# Shaping an antibody to a cold-shock protein

A lysine stands in a short loop, with a glutamate on one side and a phenylalanine-bearing strand on the other. It marks the site where an antibody Fv is modelled against a cold-shock protein from Bacteriovoracales.

Target sequence: MFTGQVKFLDLEKGFGFIRPDEDMDDLFFHKSACEDGVPYDGDRVIFKISKRPKGLSAIHVKILTEDKE

Starting design: VH: QVQLVQSGAEVKKPGSSVKVSCKASGGSFSDSTFSWVRQAPGQGLEYLGYIIIFEDITNYNEKFKGRVTITADKSTSTAYMELSSLRSEDTAVYYCARESIPSYYSSDYNEVWGQGTMVTVSS VL: DVVMTQSPLSLPVTLGQPASISCRSSQSLPYKNALSGINWFQQRPGQSPRRLIYKGSNRESGVPDRFSGSGSGTDFTLKISRVEAEDVGVYYCMQGTGDTSTFGQGTKLEIK

The two are predicted to dock like this:
């Protein structure tokens, strides 16, 4: 499992890119890969990585709600 | 340079189906979305749905759910839209439009349209 | 469904003068910045549509800077600072924030 922050969401087609906390390229995601609602620009997320021809995509994307305890 | 060439005009009877093709040349087919839009004679634009090619993710206008199917064939770089149970109200020009998906190496949001395909539904 | 209502539906303009086309959504869009869900399209006579503005205010490559988009809430505007003969055609707004993208009914721009 990886963490990162949503770089942007394209509302028209329900996709965006995540900037991982790891030193790696931005990852594509689609709203269908989101489990707990669609994250907004700047939201923190936890996800898995899936491989595609031109790069990596995020799957099983969840909005990371910080537990303060 | 991306170009989209659609299949030719069709005349169909009510109750039949039509499948319109949209062949892309240039660019990366897999790193694209394709949208389908129609325009009845003398009228405005109406959105049908889209496909995100590599992810094989489709979304349909709820008005057309159950009658519209959008698919793609990566081996021929061709997107398709099929409309079933045709009615006279489905007479329109059908357009495909391709948009590049932004990636690590490209922030390009360019959109290209096909020439349109006239579908006429008449008895 | 989100209904997009354009005004005016017919817009005669003198060459070189500004033009403004309004688009209103039937409900508040759920996105924090509603403008990001708005696109504008131009259809010249006898041609396929082309996108002019995406995500509310970004010009498509090759679109002249006399075109601009703006708006907030439920009200969105396409402006042409100085109309040229090549601008004749029908202009559509579109929202893409819901499950379904929807177009406005179109505004026909004509030269007086």
């Amino acid at each position: 499992m990886f963490t990162g922050q949503v770089k942007f969401l394209d509302l028209e087609k329900g996709f965006g890119f995540i900037r991982p906390d790891e030193d790696m390229d931005d990852l594509f995601f689609h709203k269908s890969a989101c489990e707990d609602g669609v994250p907004y620009d700047g939201d923190r997320v936890i996800f898995k990585i899936s491989k595609r021809p031109k790069g990596l995509s995020a799957i099983h994307v969840k909005i990371l709600t910080e537990d303060k305890e | 340079q991306v170009q989209l060439v659609q299949s030719g005009a069709e005349v169909k009877k009510p109750g039949s189906s039509v499948k319109v093709s949209c062949k892309a040349s240039g660019g990366s087919f897999s790193d694209s979305t394709f949208s389908w839009v129609r325009q009845a004679p003398g009228q405005g634009l109406e959105y049908l749905g889209y496909i995100i090619i590599f992810e094989d993710i489709t979304n349909y206008n709820e008005k057309f759910k159950g009658r519209v199917t959008i698919t793609a064939d990566k081996s021929t770089s061709t997107a398709y839209m099929e409309l079933s149970s045709l009615r006279s109200e489905d007479t329109a020009v059908y357009y495909c439009a391709r948009e590049s998906i932004p990636s690590y190496y490209s922030s390009d949001y360019n959109e290209v349209w096909g020439q349109g395909t006239m579908v006429t539904v008449s008895s | 469904d989100v209904v997009m209502t354009q005004s005016p539906l017919s817009l005669p303009v003198t060459l070189g003068q500004p033009a403004s086309i309004s688009c209103r959504s039937s409900q508040s869009l759920p996105y924090k910045n509603a403008l990001s869900g708005i696109n504008w399209f131009q259809q010249r006579p006898g041609q396929s549509p082309r996108r002019l503005i995406y995500k509310g205010s970004n010009r498509e490559s090759g679109v002249p800077d006399r075109f601009s988009g703006s708006g907030s809430g439920t009200d969105f505007t396409l402006k042409i600072s100085r109309v040229e003969a090549e601008d004749v055609g029908v202009y559509y707004c579109m929202q893409g924030t819901g499950d379904t993208s929807t177009f406005g009914q179109g505004t026909k721009l004509e030269i007086k």

Every structure and outcome here is computed, and none is measured in a laboratory. The prefixes H: and L: mark the antibody's heavy and light chains, and unprefixed residues belong to the target. Numbering runs sequentially along each chain. Each trial starts from, and is compared with, the best variant so far, called the working design.

## The light chain at Leu11 and Glu12

Trial 1. L:Gly96, in CDR-L3, shares a backbone hydrogen bond with Glu12. Does L:G96A hurt or help binding?

Prediction: It helps, and the mutation enters the working design. Alanine rests against Leu11 and Glu12, though the hydrogen bond is no longer seen. Its methyl group probably fills a small space beside this target loop.

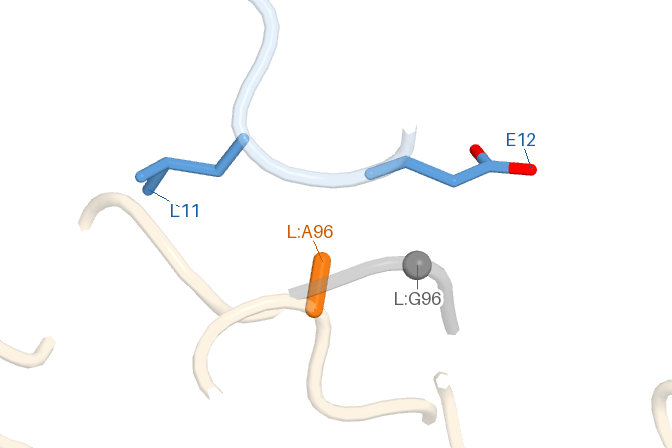
L:G96A beside Leu11 and Glu12, with the old side chain gray, the new one orange and target residues blue. Throughout, dashed lines are the polar contacts of just the one model drawn; the text goes by what most predictions agree on, which may be fewer bonds.

Trial 2. L:Tyr31, in CDR-L1, lies against Leu11 and Val38. Is L:Y31H bad news for binding?

Prediction: Neither good nor bad, so tyrosine stays. Histidine meets Leu11 and Tyr40, suggesting that a smaller ring can serve here.

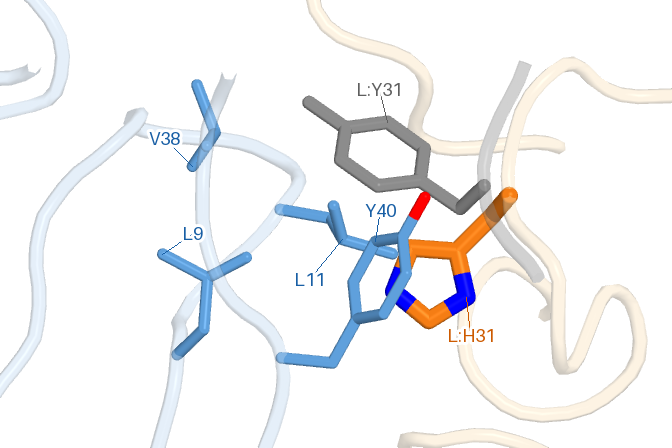
L:Y31H with Leu9, Leu11, Val38 and Tyr40.

## Around Lys54, Glu12 and the phenylalanines

Trial 3. In CDR-H2, H:Ile53 grazes Lys54 and H:Phe54 leans on it. Do H:I53V and H:F54M together reduce affinity?

Prediction: No, expected affinity is about the same, and neither is kept. Valine has no consistent target contact, and methionine only brushes Lys54, so the original contacts seem to contribute little.

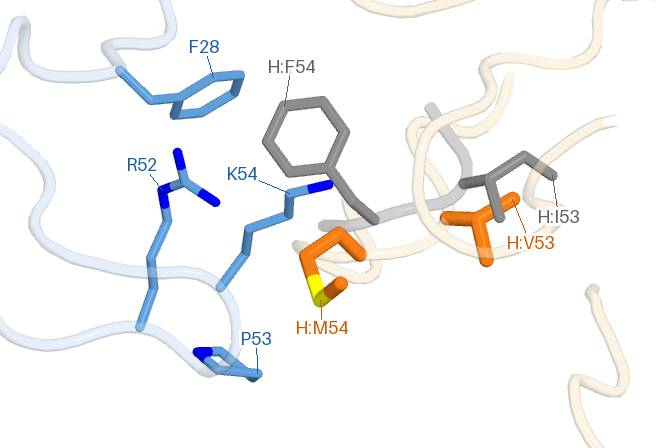
H:I53V and H:F54M near Phe28, Arg52, Pro53 and Lys54.

Trial 4. L:Met94, in CDR-L3, sits against Glu12. Suppose L:M94D is introduced: what happens to binding?

Prediction: It probably weakens greatly, and methionine stays. The antibody can no longer be placed reliably on the target, so its new contacts are unknown. Repulsion between the aspartate and Glu12 is a plausible cause.

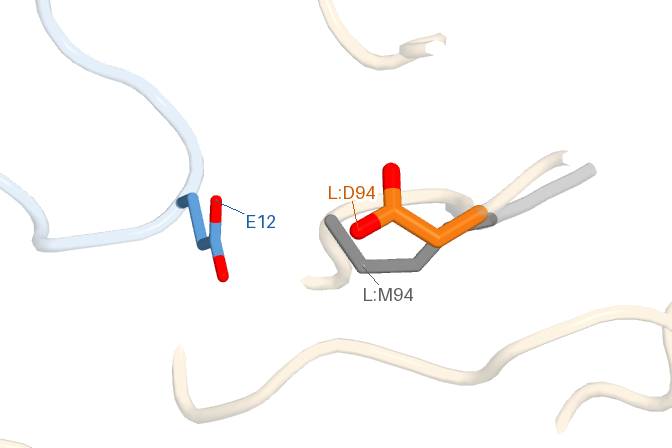
L:M94D with Glu12.

Trial 5. H:Glu55, in CDR-H2, touches Phe28 and forms a salt bridge with Arg52. Does H:E55D sacrifice binding strength?

Prediction: Yes, modelled strength falls, and glutamate is retained. Aspartate still pairs with Arg52 and lies against it, but leaves Phe28. The extra methylene of glutamate apparently lets it reach both partners.

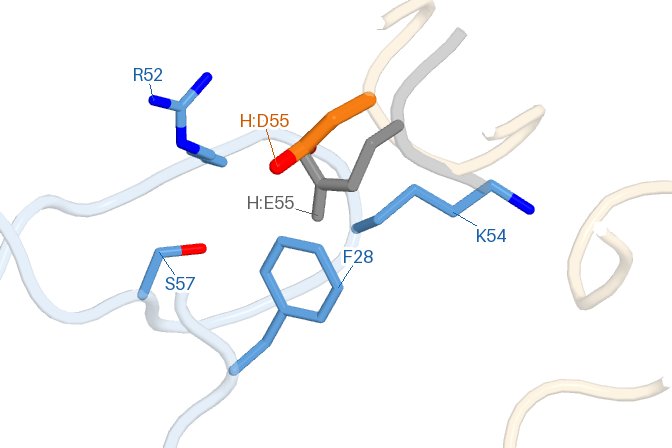
H:E55D among Phe28, Arg52, Lys54 and Ser57.

Trial 6. H:Ile101, in CDR-H3, contacts Phe15 and Phe17. Does H:I101V hurt or help binding?

Prediction: Neither, so isoleucine remains. Valine meets Phe8 and Phe15, while H:Phe54 also reaches Phe15. The aromatic surface seems to accept either branched side chain.

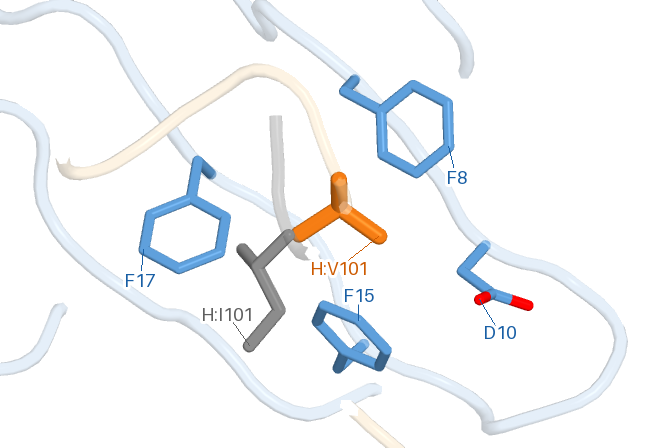
H:I101V near Phe8, Phe15 and Phe17, with the old binder overlaid on the new pose.

## The Leu11 patch and the Lys54 loop

Trial 7. H:Phe54 rests on Lys54, while L:Gly98, in CDR-L3, has no lasting target contact. Is combining H:F54D with L:G98L bad news for binding?

Prediction: No, it is good news, and both join the working design. Aspartate stays against Lys54, whose charge it complements. Leucine nestles among Leu9, Leu11 and Val38, and its backbone forms hydrogen bonds with Lys31 and the backbone of Leu11. Elsewhere, H:Lys74 no longer sits near the like-charged Lys54, and L:Lys55 loses its bonds to Leu9 and Asp41. Nonpolar burial and better charge matching may both contribute, but this trial cannot separate them.

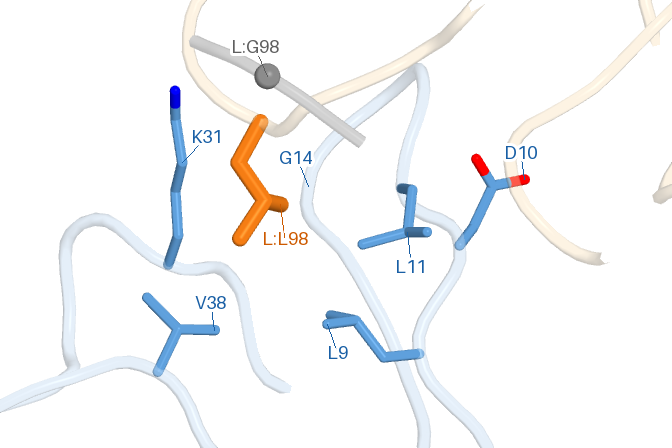
L:G98L with Leu9, Leu11, Lys31 and Val38, the old binder overlaid on the new pose.

Trial 8. L:Leu98 now covers Leu9, Leu11 and Val38. Does L:L98S reduce affinity?

Prediction: Yes, computed affinity drops, and leucine stays. Serine merely skims Lys31, without the nonpolar contacts or backbone hydrogen bonds. New contacts elsewhere, including a salt bridge from L:Lys32 to Asp43, do not compensate. This single change suggests that leucine's hydrophobic bulk matters in itself.

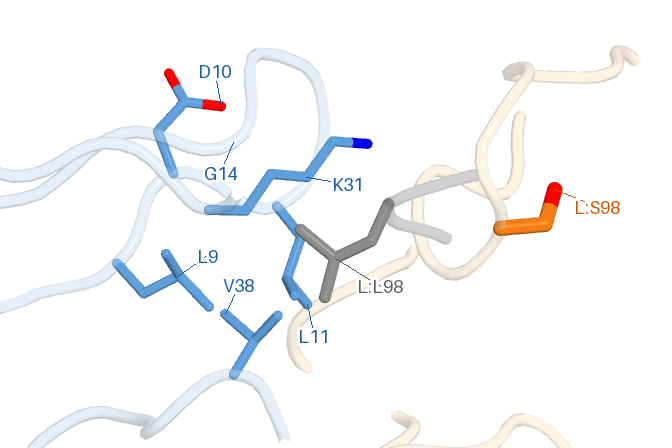
L:L98S with Leu9, Leu11, Lys31 and Val38.

Trial 9. In CDR-L1, L:Tyr31 now touches Leu11 and Tyr40 and hydrogen-bonds to the Val38 backbone, while L:Ser36 hydrogen-bonds to Tyr40. Suppose L:Y31L and L:S36I are introduced: what happens to binding?

Prediction: It likely weakens sharply, and both are dropped. Leucine still meets Leu11 and Tyr40, and isoleucine reaches Leu11, but neither side chain can form the old hydrogen bonds. That loss, or crowding around Leu11, may be responsible; neither mutation can be blamed alone.

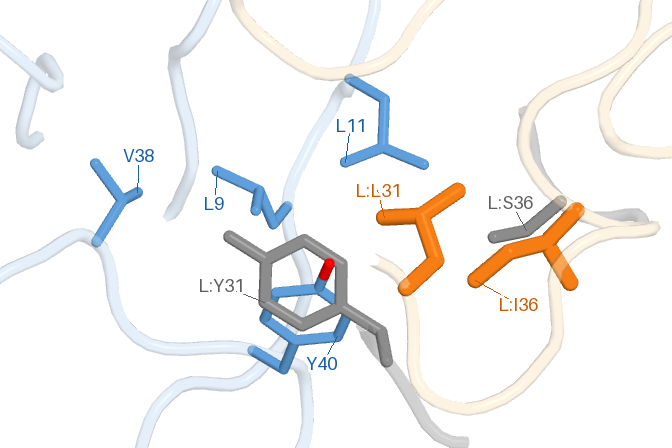
L:Y31L and L:S36I near Leu11, Val38 and Tyr40.

## The aromatic face

Trial 10. H:Ile52, in CDR-H2, lies against Phe15 and Phe28. Does H:I52M sacrifice binding strength?

Prediction: Yes, expected strength declines, so isoleucine is kept. Methionine touches the same rings, so its partners do not explain the result. Its greater flexibility may play a part, as may the loss of contact between H:Ile101 and Phe17.

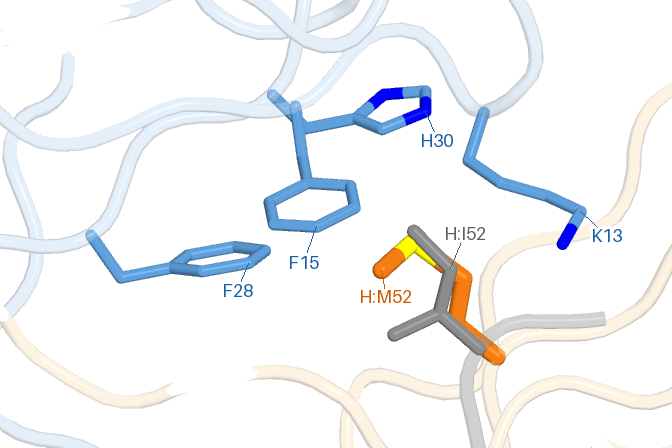
H:I52M with Lys13, Phe15, Phe28 and His30.

Trial 11. H:Pro102, in CDR-H3, meets Phe8 and Phe15. Does H:P102Y hurt or help binding?

Prediction: It helps, and the working design takes it on. Tyrosine settles against Phe17, which H:Ile101 releases. H:Tyr105 also reaches Phe17, and H:Tyr104 gains Lys7 and Phe8. Replacing the rigid proline may let the loop spread its rings across the target's aromatic strands.

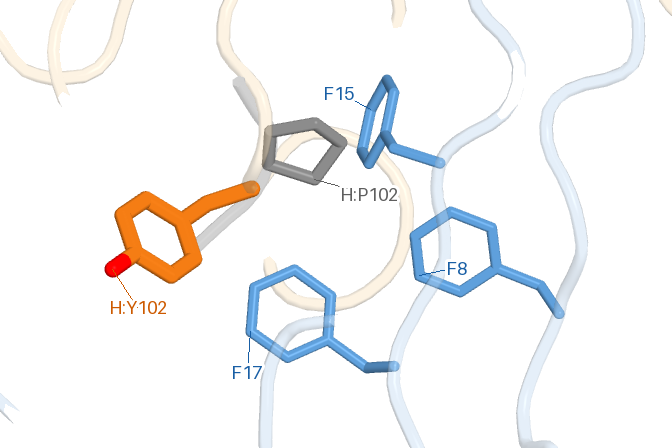
H:P102Y with Phe8, Phe15 and Phe17.

## Lys13 and the neighboring strands

Trial 12. H:Glu99, in CDR-H3, forms a salt bridge with Lys13 while lying near the like-charged Asp10, and H:Ile101 touches Phe15. Is pairing H:E99D with H:I101Y bad news for binding?

Prediction: Yes, very bad news, and neither is adopted. Aspartate hardly reaches Lys13, and the salt bridge disappears. Tyrosine contacts Phe15 and Phe17, but H:Tyr105 loses a hydrogen bond to Asp26 and L:Leu98 leaves Leu9. The shorter acid, the bulkier ring or both could be at fault.

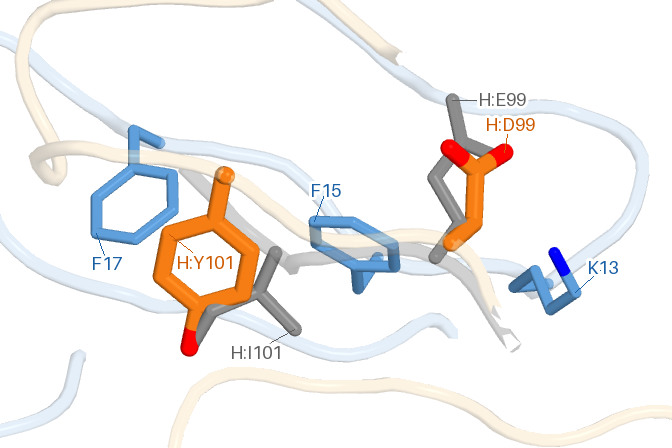
H:E99D and H:I101Y with Lys13, Phe15 and Phe17.

Trial 13. H:Thr33, in CDR-H1, touches Lys13 and hydrogen-bonds to it. H:Tyr105, in CDR-H3, lies against Phe17 and Asp26, hydrogen-bonding to the latter. Do H:T33Y and H:Y105H reduce affinity?

Prediction: Yes, modelled affinity falls steeply, and the working design stands. The new tyrosine still touches Lys13 and histidine still touches Phe17, but both hydrogen bonds vanish. Framework residue H:Tyr47 also loses Glu12. A disturbed polar network is a likely cause, though each mutation's share is unknown.

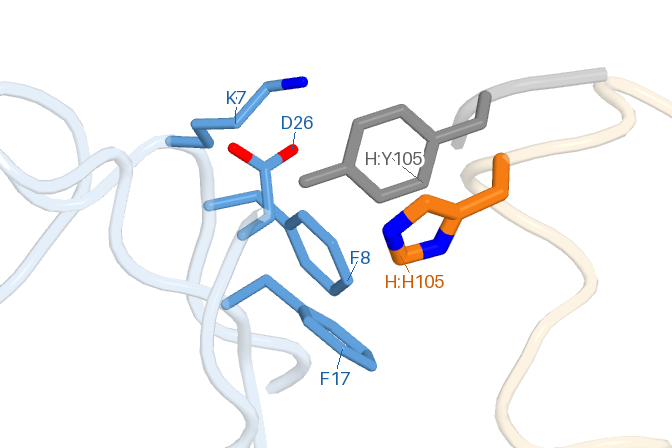
H:Y105H with Lys7, Phe8, Phe17 and Asp26.

Trial 14. H:Tyr50, in CDR-H2, lies along Lys13 and hydrogen-bonds to its backbone and to His30. H:Tyr104, in CDR-H3, covers Lys7 and Phe8. Suppose H:Y50T and H:Y104E are introduced: what happens to binding?

Prediction: It probably becomes much weaker, so both tyrosines stay. Threonine touches Lys13 without those hydrogen bonds, and glutamate keeps only Phe8. H:Asn59 takes over the bonds, but H:Thr33 and H:Tyr47 lose theirs to Lys13 and Glu12. Removing either ring, or both, may loosen the fit.

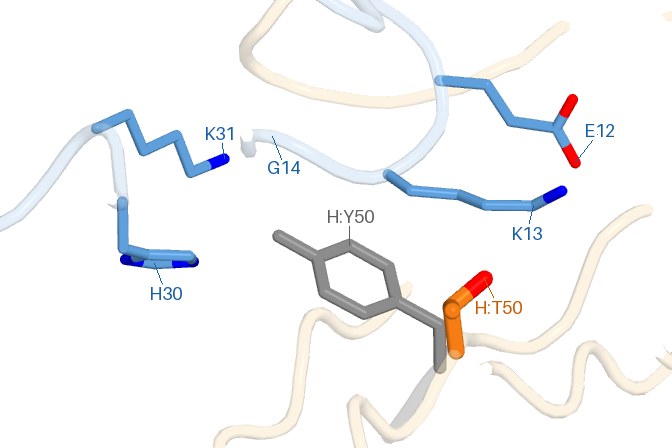
H:Y50T near Glu12, Lys13 and His30.

Trial 15. H:Ile52 contacts Phe15 and Phe28. Does H:I52E sacrifice binding strength?

Prediction: Yes, a large loss is expected, and the mutation is discarded. No dependable arrangement of the complex emerges. Burying a charge against two nonpolar rings is probably costly.

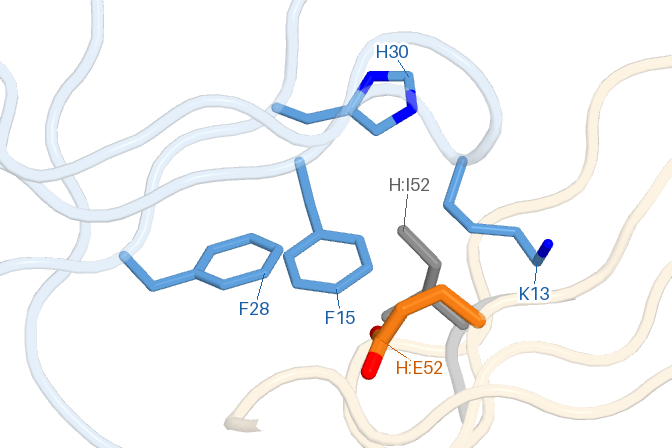
H:I52E with Lys13, Phe15, Phe28 and His30.

## From Lys13 to Tyr40 and Phe15

Trial 16. H:Tyr50 hydrogen-bonds to His30 and the Lys13 backbone, while L:Asn33, in CDR-L1, just brushes Tyr40. Do H:Y50W and L:N33W together hurt or help binding?

Prediction: They hurt, and neither is carried forward. H:Trp50 rests on Lys13 but bonds to the Glu12 backbone instead, and L:Trp33 meets Leu11 and Tyr40. Lys13 loses its hydrogen bond with H:Thr33 and its salt bridge with H:Glu99, and L:Tyr31 leaves Tyr40. The large rings seem to displace more useful contacts than they add.

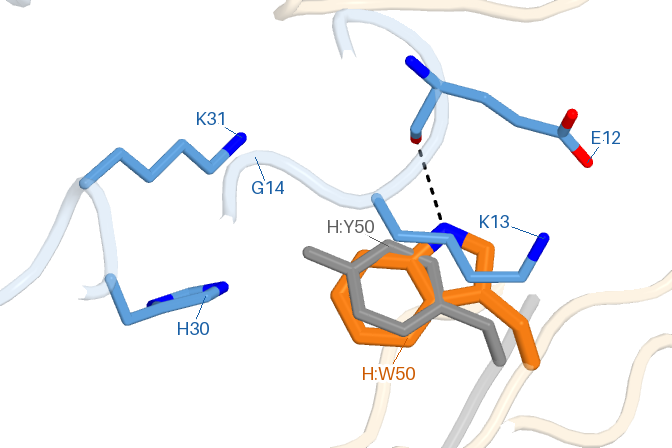
H:Y50W near Glu12, Lys13 and His30.

Trial 17. L:Tyr31 sits against Leu11 and Tyr40. Is L:Y31F bad news for binding?

Prediction: No, it makes little difference, and tyrosine remains. Phenylalanine holds no persistent contact with the target, so the contacts do not readily explain this tolerance. The hydroxyl, at least, appears dispensable.

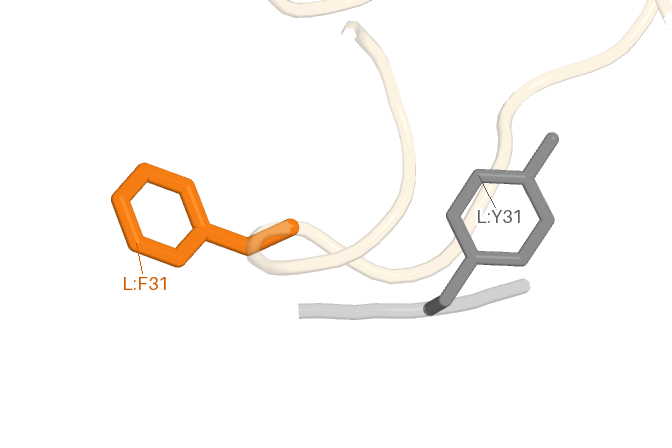
L:Y31F with the old binder overlaid on the new pose and no target residue near enough to draw.

Trial 18. H:Ile101 rests on Phe15. Does H:I101F reduce affinity?

Prediction: Yes, computed affinity drops greatly, and isoleucine stays. Phenylalanine reaches Phe15 and Phe28, while H:Tyr104 loses Lys7. Since valine is tolerated and the variant with tyrosine here also fares badly, a ring is probably too bulky for this position.

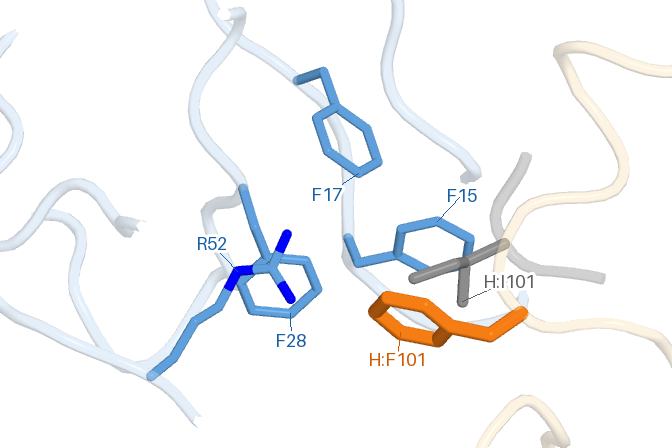
H:I101F with Phe15, Phe17, Phe28 and Arg52.

## The whole interface

The best design overall is the one from trial 11, carrying L:G96A, L:G98L, H:F54D and H:P102Y. It is predicted to bind far better than the starting design, and its interface is modelled with confidence.

Final design: VH: QVQLVQSGAEVKKPGSSVKVSCKASGGSFSDSTFSWVRQAPGQGLEYLGYIIIDEDITNYNEKFKGRVTITADKSTSTAYMELSSLRSEDTAVYYCARESIYSYYSSDYNEVWGQGTMVTVSS VL: DVVMTQSPLSLPVTLGQPASISCRSSQSLPYKNALSGINWFQQRPGQSPRRLIYKGSNRESGVPDRFSGSGSGTDFTLKISRVEAEDVGVYYCMQATLDTSTFGQGTKLEIK

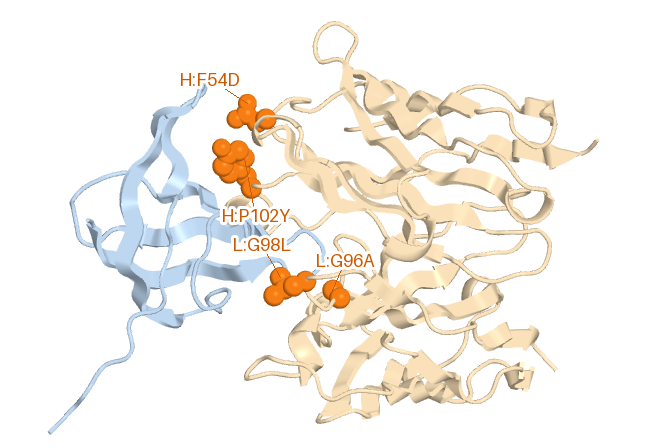
The final complex, with the target pale blue, the binder pale orange and side chains that differ from the start as orange spheres.

Around Lys13, the predictions favor a closely fitted polar network: a long acid at H:Glu99, a small hydroxyl-bearing residue at H:Thr33 and a hydrogen-bonding ring at H:Tyr50. The evidence comes from paired mutations, so it supports the group more firmly than any one member.

On the aromatic face, they favor branched aliphatic side chains at H:Ile52 and H:Ile101, with valine acceptable at the latter. Rings suit H:Tyr102 and, less certainly, H:Tyr104 and H:Tyr105. Near Arg52 and Lys54, acids fit: H:Glu55 has the length to reach Phe28 as well, and H:Asp54 pairs with Arg52, although it is never tested alone.

At the Leu11 patch, the predictions favor a small nonpolar residue at L:Ala96 and a larger one at L:Leu98, while L:Tyr31 tolerates other rings. They argue against making both L:Tyr31 and L:Ser36 aliphatic, putting an acid in place of L:Met94 or H:Ile52, and enlarging H:Ile101 to a ring.